# Fitting a nanobody to a DNA repair protein

How does a binder cover a surface where exposed hydrophobic side chains lie beside positive charges? This site on methylated-DNA--protein-cysteine methyltransferase sets methionine and aromatic rings, which favor burial, among arginines and lysines, which need water or polar partners. All structures and outcomes here are computed predictions, plausible but untested by experiment.

Target sequence: MKHFYEKVYEITRQVPAGKVTTYGLIARSIGSPQSARMVGWALNAKKAWLDGIPAHRVVNRKGLLTGSKYFPGNSMAELLENEGIEIDNNQIIDLDKHLWDPSQF

Starting nanobody: EVQLLESGGGEVQPGGSLRLSCAASGFTFSSYLMSWYRQAPGKQREWVSIISSSGITLYAESVKGRFTISRDNAKNTLYLQMSSLRAEDTAVYYCARPTNTDDFDPDDTDNDYWGQGTLVTVKP

Predicted complex (target, then binder):
């Protein structure tokens, strides 16, 4: 049986470079639609980014980089910008353009 | 009206145990995520643990293996069993019901429902 955090990590690994998803979309895709806050805390875990989980590609439903304080320095925004995603005031510009919904493949 | 009432705090020796309770009223308790936070003197409030309506649990790294969150939906009560307590666990502990469960924003907790807190003091 897979634990909640393993399901979150599996989905997060699938987010392509240049795309993002949201905590809520991951929560829905794993059958726990009211668990977006838990998804965020699972991705905050030191193990996630030590294992190479692209947690920088998960943002809140408004495109805000609400997880950024759990990355060294300003690296969440820098990683996204290196992938071609514009950030202004800690928020993705044109979120819909970059959105990847795990339930839609 | 949502009400959350913590109890069970007190003084304890290092290595000791305490069980915190949070009596909830004014909402369908069994349908909501519930969480514990703590605030040490002079520090920002920090997340401790969260439990889903179905009983899935997550813990902050600093308490994992020592603290157990649980809920009794028949009694509308949230619990935090704390063991192997350390001086750095000294804080006011808060029961919370997160709002906006569709999203994650660790800085946006002002709109969450909060209890008044219960003080846990681990003697040096």
């Amino acid at each position: 049986m897979k634990h909640f955090y393993e399901k979150v990590y599996e989905i997060t690994r699938q987010v392509p470079a240049g795309k993002v998803t949201t905590y809520g979309l991951i929560a829905r895709s794993i059958g726990s639609p009211q668990s977006a806050r838990m998804v965020g805390w699972a991705l905050n875990a030191k193990k996630a980014w030590l294992d190479g989980i692209p947690a920088h590609r998960v943002v809140n439903r408004k495109g805000l980089l609400t997880g950024s304080k759990y990355f060294p320095g300003n690296s969440m925004a820098e990683l996204l910008e290196n992938e071609g995603i514009e950030i202004d005031n800690n928020q993705i510009i044109d979120l819909d353009k970059h959105l990847w919904d795990p339930s839609q493949f | 009206e949502v009400q959350l009432l913590e109890s069970g705090g007190g003084e304890v020796q290092p290595g000791g145990s305490l069980r915190l309770s949070c009596a909830a009223s004014g909402f369908t308790f069994s349908s909501y995520l519930m969480s514990w936070y703590r605030q040490a003197p002079g520090k920002q409030r920090e997340w401790v643990s969260i439990i889903s309506s179905s009983g899935i649990t997550l813990y902050a790294e600093s308490v994992k293996g020592r603290f157990t969150i649980s809920r009794d939906n028949a009694k509308n009560t949230l619990y935090l069993q704390m063991s192997s307590l350390r001086a750095e666990d000294t804080a006011v502990y808060y029961c919370a019901r997160p709002t906006n469960t569709d999203d994650f924003d660790p800085d946006d907790t002002d709109n969450d429902y909060w209890g008044q807190g219960t003080l846990v003091t681990v003697k040096p």

Numbering runs sequentially along each chain, without an antibody scheme. Initially, the binder's L33, W47, I50, I56 and L58 cover a hydrophobic patch formed by target F4, M38, W41 and A42. Its long third binding loop, CDR3, sets F104 and P106 against target W41 and its neighbors, and pairs aspartates with target R37, R61 and K69.

Each variant is built from and compared with the reference, the best design so far.

## The hydrophobic patch and its rim

The first variant combines L to W at position 58, D to H at position 105 and P to V at position 106. Predicted binding is reduced. In the reference, L58 in CDR2 spans the hydrophobic patch, while D105 and P106 rest against target T66. The variant has no reliable pose, so the responsible replacement is unclear.

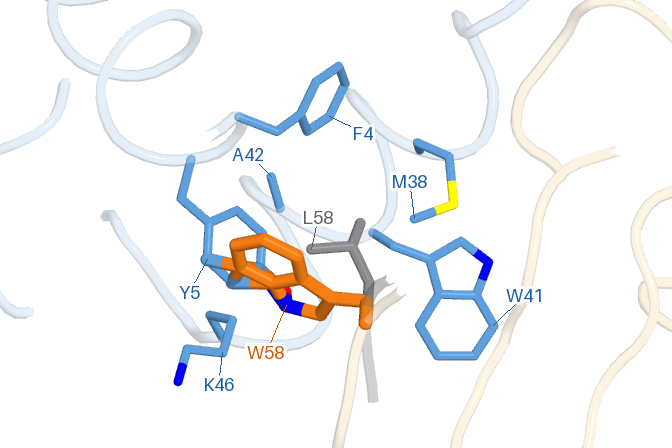
L to W at position 58, with the old side chain gray, the new one orange and target residues, including F4, M38 and W41, blue. Only one of the repeated predictions is pictured each time, with dashes for its possible hydrogen bonds; a bond that most other predictions lack is treated as absent in the text.

With L to I at position 58, P to A at position 106 and D to R at position 112, the modelled interface deteriorates. The binding geometry is uncertain, but D112 normally forms a salt bridge with target R37, and reversing its charge could turn attraction into repulsion.

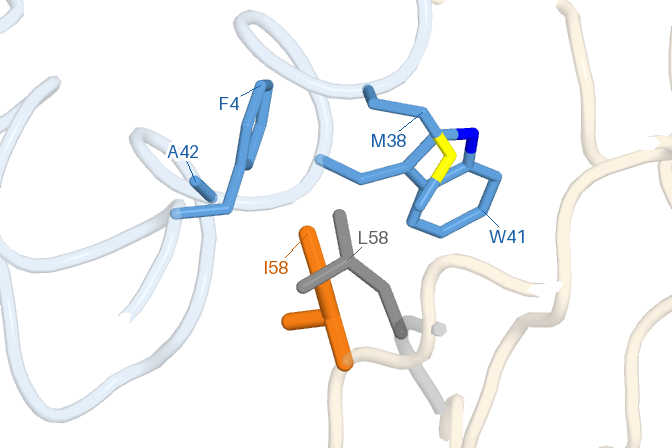
L to I at position 58, beside target F4, M38, W41 and A42.

T to H at position 101 is predicted to be tolerated, and the reference stays. A backbone hydrogen bond to target A36 gives way to glancing contacts with P33 and Q34, suggesting that this bond is dispensable.

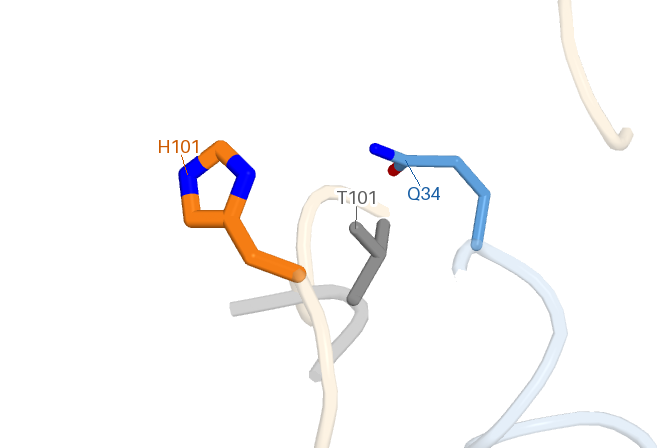
T to H at position 101, near target Q34.

I to H at position 50 makes the nanobody less likely to bind, by the model. The CDR2 isoleucine lies against target M38, and a polar ring is plausibly a poorer partner for methionine, though no dependable pose confirms this.

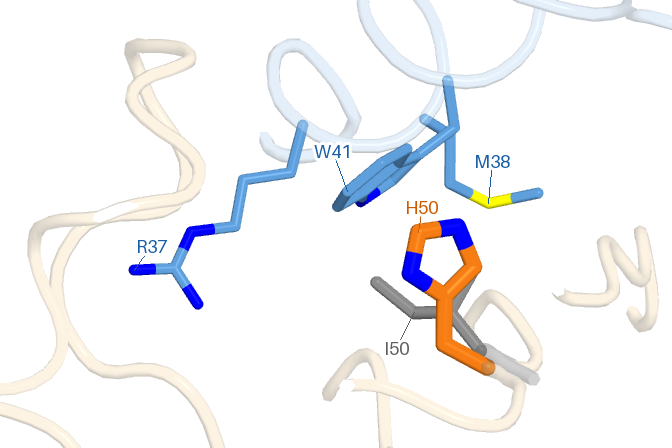
I to H at position 50, with target R37, M38 and W41.

S to W at position 52, also in CDR2, is predicted to be damaging. Serine only grazes target M38. The variant cannot be placed with confidence, but there may be too little room for an indole ring.

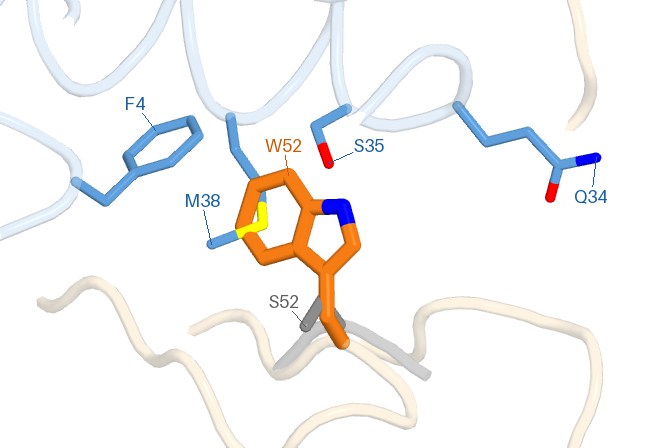
S to W at position 52, overlaid on the earlier pose beside target F4, Q34, S35 and M38.

## CDR3 and the target's arginines

T to V at position 101 improves predicted binding, and this variant becomes the reference. Valine keeps threonine's branched shape while exchanging a hydroxyl for a methyl. The backbone still bonds to target A36 and now also to R37, so the side chain may act indirectly, by adjusting the loop.

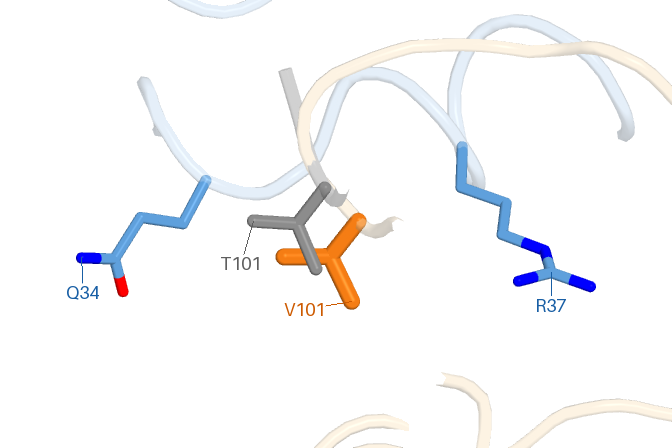
T to V at position 101, near target Q34 and R37.

After D to T at position 103, the modelled interface deteriorates sharply. The aspartate hydrogen bonds to target N60 and the backbone of R61, and forms a salt bridge with R61. Neutral threonine cannot supply that charge pairing, which probably helps explain why no convincing pose emerges.

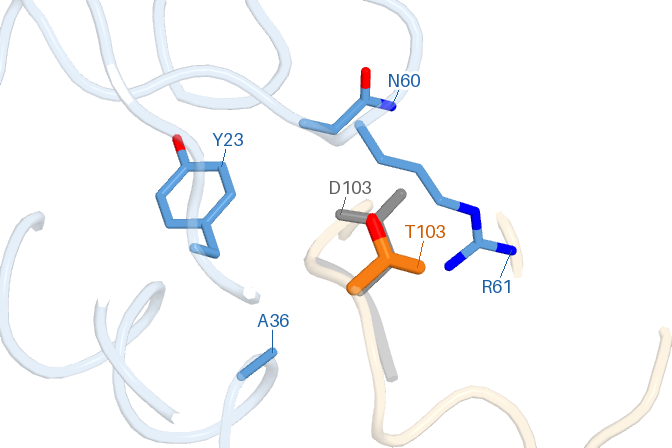
D to T at position 103, with target Y23, A36, N60 and R61.

## Along the helix bearing R37 and M38

Combining I to T at position 56, T to I at position 57 and N to W at position 100 leaves predicted binding essentially unchanged, and none is kept. Binder T56 still meets target F4 and M38, position 57 stays out of steady contact, and W100 settles against target Q34. Gains elsewhere, including a salt bridge to target R28, may offset the lost backbone bond to A36.

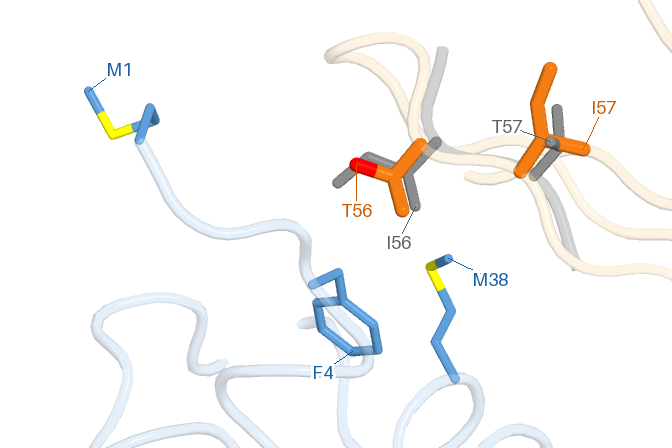
I to T at position 56 and T to I at position 57, near target M1, F4 and M38.

S to N at position 52 with P to L at position 98 is predicted to be strongly advantageous, and both carry forward. The two positions keep their respective target partners, M38 and R37. Elsewhere, binder E61 reaches target K46, the T99 backbone bonds to target R37, and D102 pairs with target R28, while V101 loses its bond to target A36 and P106 leaves target K69. Removing proline's constraint may let CDR3 settle differently, but neither replacement is tested alone.

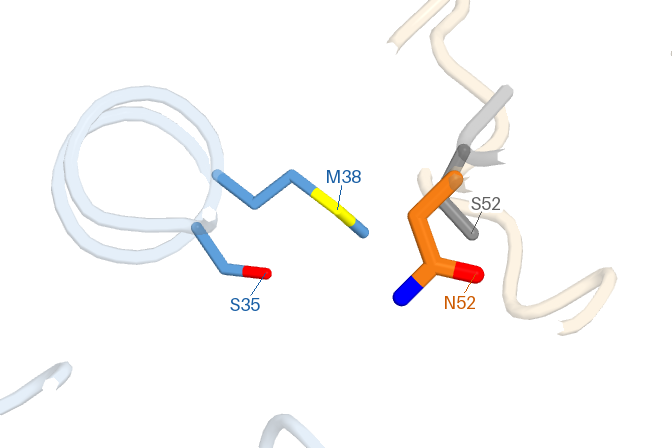
S to N at position 52, beside target S35 and M38.

L to F at position 58 reduces predicted binding. The ring retains target M38, W41 and A42 but loses F4, although binder I50 gains contact with target W41. Leucine's smaller, branched shape may suit this patch better.

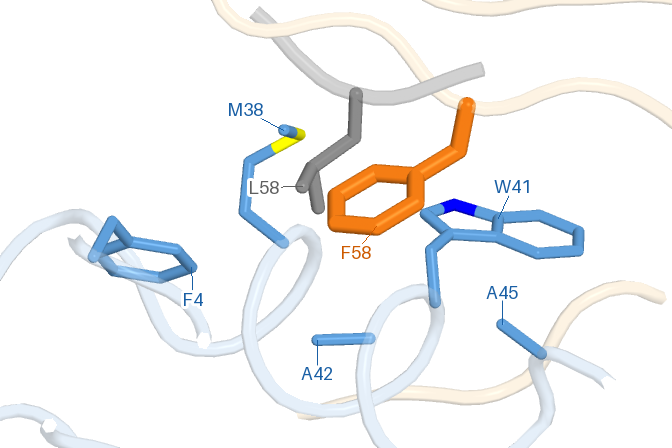
L to F at position 58, among target F4, M38, W41 and A42.

The next variant carries L to F at position 33, S to Q at position 53 and N to K at position 111. It is more likely to bind, by the model, and becomes the reference. In CDR1, F33 extends leucine's contact with target M38 to Q34 and S35. In CDR2, the longer Q53 hydrogen bonds to target Q34, where serine had no lasting partner. Either could contribute, as could P106 regaining target K69. Binder K111 makes no steady contact.

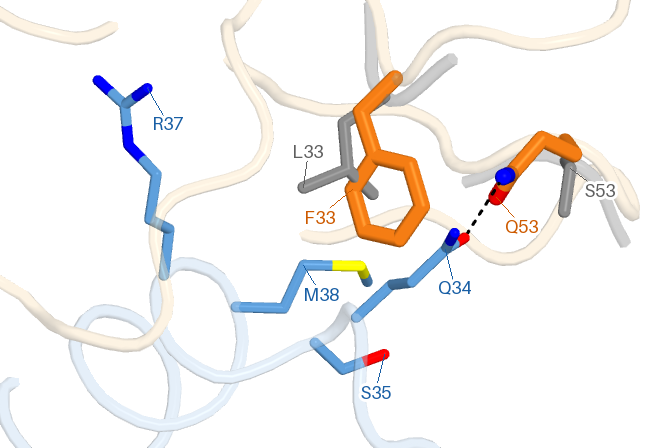
L to F at position 33 and S to Q at position 53, with target Q34, S35, R37 and M38.

## Around target W41 and R37

Together, L to E at position 58, F to V at position 104 and P to G at position 106 are predicted to be severely damaging. Binder F104 normally nestles among target Y23, R37, G40 and W41, and P106 against W41, T66, K69 and Y70. No trustworthy pose remains, but shrinking both while putting a charge on the hydrophobic patch probably sacrifices much of the packing.

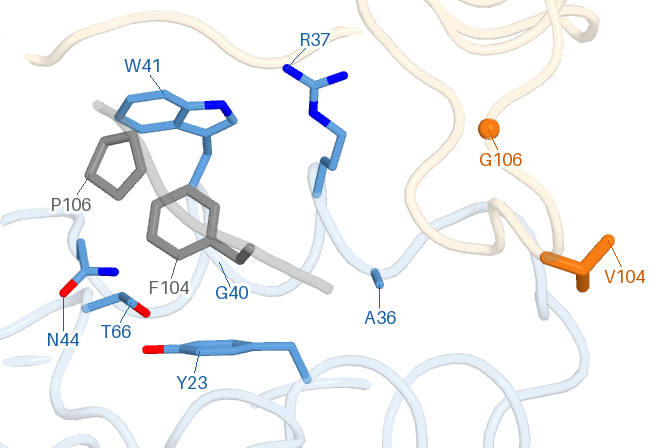
F to V at position 104 and P to G at position 106, overlaid on the earlier pose near target Y23, R37, W41 and T66.

Predicted binding falls with T to S at position 99 and D to S at position 108. The backbone bond from position 99 to target R37 disappears, and binder N100 leaves target Q34. Position 108 only brushes R37 either way. Threonine's branching may help shape the loop, though the lost negative charge could also matter.

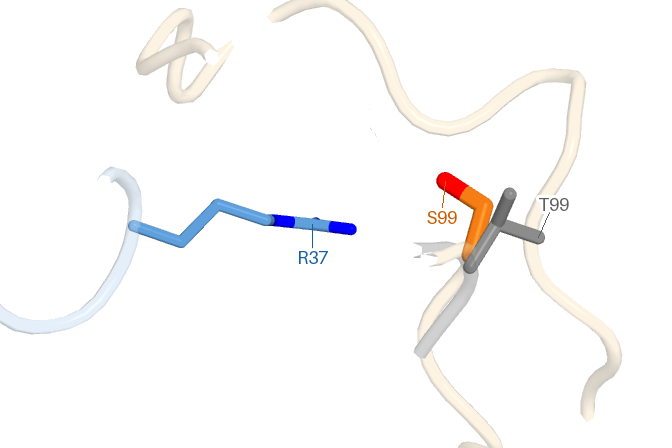
T to S at position 99, beside target R37.

I to W at position 50 with T to E at position 99 makes binding far less likely, by the model. W50 reaches target F4 as well as M38, but binder L58 loses both, as if crowded out. Despite its charge, E99 forms no salt bridge with target R37, and the backbone bond is lost.

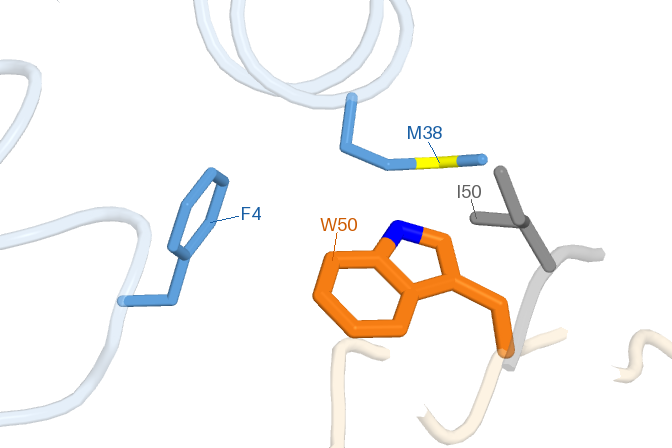
I to W at position 50, with target F4 and M38.

## The polar edge at target Q34

F to I at position 29, N to I at position 52 and Q to S at position 53 greatly reduce predicted binding. Position 29 has no steady target contact, and position 52 shifts from skimming target M38 to skimming W41. S53 loses the hydrogen bond to target Q34, while binder F33 leaves Q34 and S35 and L58 leaves target F4. New packing on W41 apparently cannot compensate.

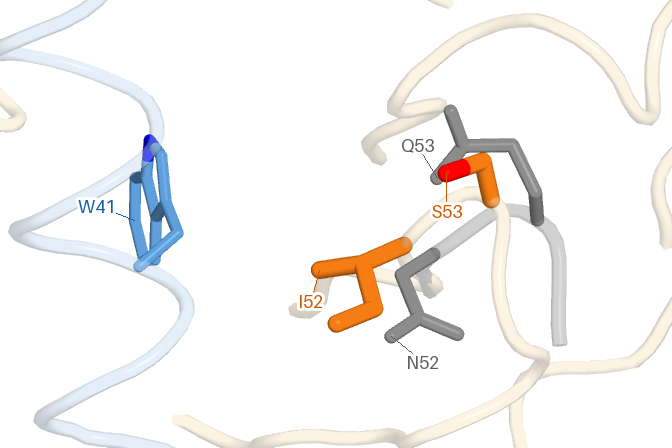
N to I at position 52 and Q to S at position 53, near target W41, with the old binder overlaid on the new pose.

When F to I at position 29 accompanies N to D at position 100 and V to G at position 101, the modelled interface deteriorates markedly. Position 100 moves from target Q34 to M38, and G101 bonds to the backbone of target Q34, A36 and R37. However, binder F33 loses target Q34 and S35, and I50 loses target M38. Both variants with I29 dislodge F33, so an indirect effect on CDR1 is possible.

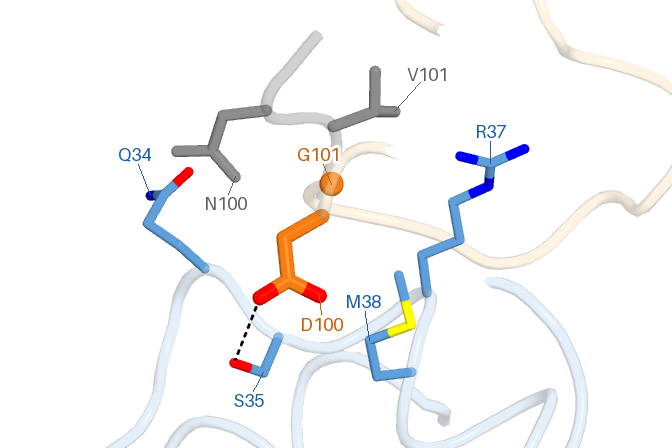
V to G at position 101 and N to D at position 100, with target Q34, S35, R37 and M38.

## CDR2 beside target F4

I to V at position 56 is predicted to be tolerated, leaving the reference in place. Valine still reaches target F4, so isoleucine's extra carbon seems to add little.

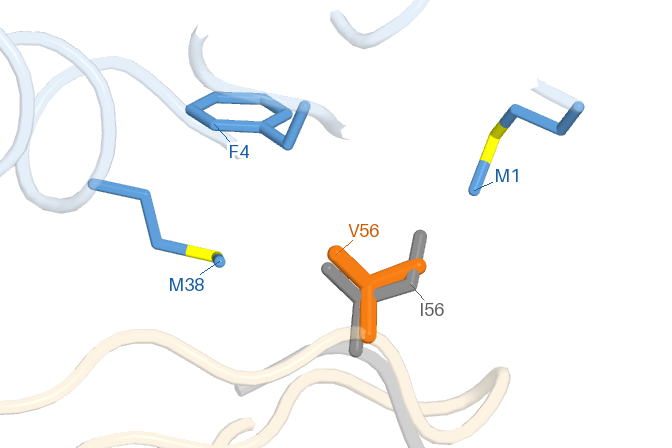
I to V at position 56, near target M1, F4 and M38.

Pairing L to F at position 58 with N to Y at position 100 is predicted to be highly damaging. F58 keeps target F4, M38 and A42 and adds Y5 and W41, while Y100 stays against target Q34. These contacts do not explain the loss.

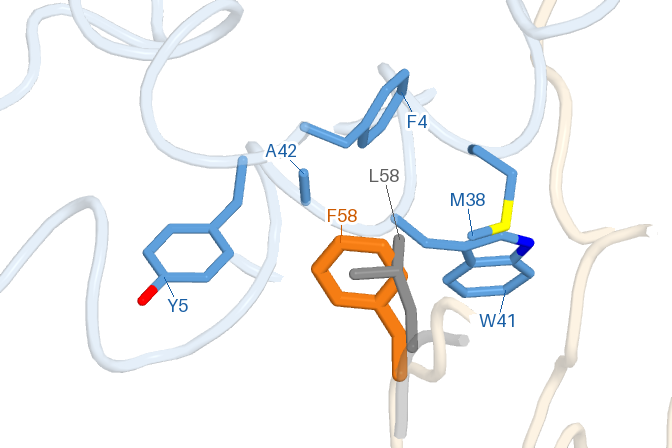
L to F at position 58, among target F4, Y5, M38, W41 and A42.

## What this target wants from a binder

The best design carries F33, N52, Q53, L98, V101 and K111. Its interface is confidently modelled, and predicted binding is greatly improved over the start.

Final nanobody: EVQLLESGGGEVQPGGSLRLSCAASGFTFSSYFMSWYRQAPGKQREWVSIINQSGITLYAESVKGRFTISRDNAKNTLYLQMSSLRAEDTAVYYCARLTNVDDFDPDDTDKDYWGQGTLVTVKP

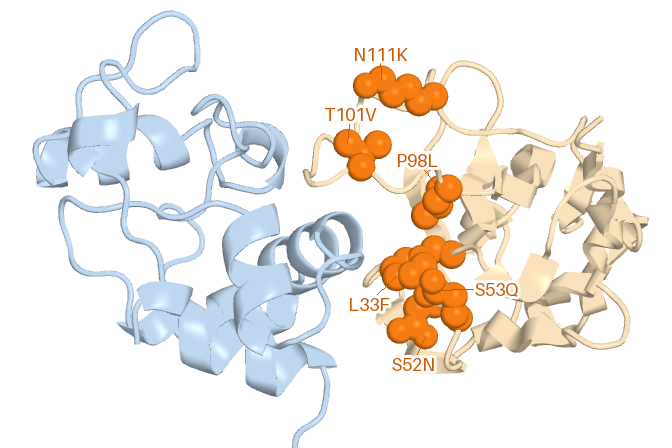
The final complex, with the target pale blue, the binder pale orange and side chains that differ from the start as orange spheres.

The predictions favor moderately sized aliphatic side chains on the hydrophobic patch, particularly binder I50 and L58, with more latitude at position 56. Binder W47, F104 and P106 supply rings against target W41. At the polar edge, aromatic F33 and hydrogen-bonding Q53 are favored as part of a group, as are N52 and L98 together. V101 helps on its own.

Acidic binder residues meet the surrounding target charges: D102 with R28, D103 with R61, D107 with K69 and D112 with R37. The evidence is clearest for D103. The model also favors keeping T99, with its backbone bond to target R37.

The predictions argue against removing these charges, shrinking F104 and P106, or putting aromatic rings at positions 50, 52 and 58. Extra contacts alone do not ensure better predicted binding, especially when neighboring residues lose theirs.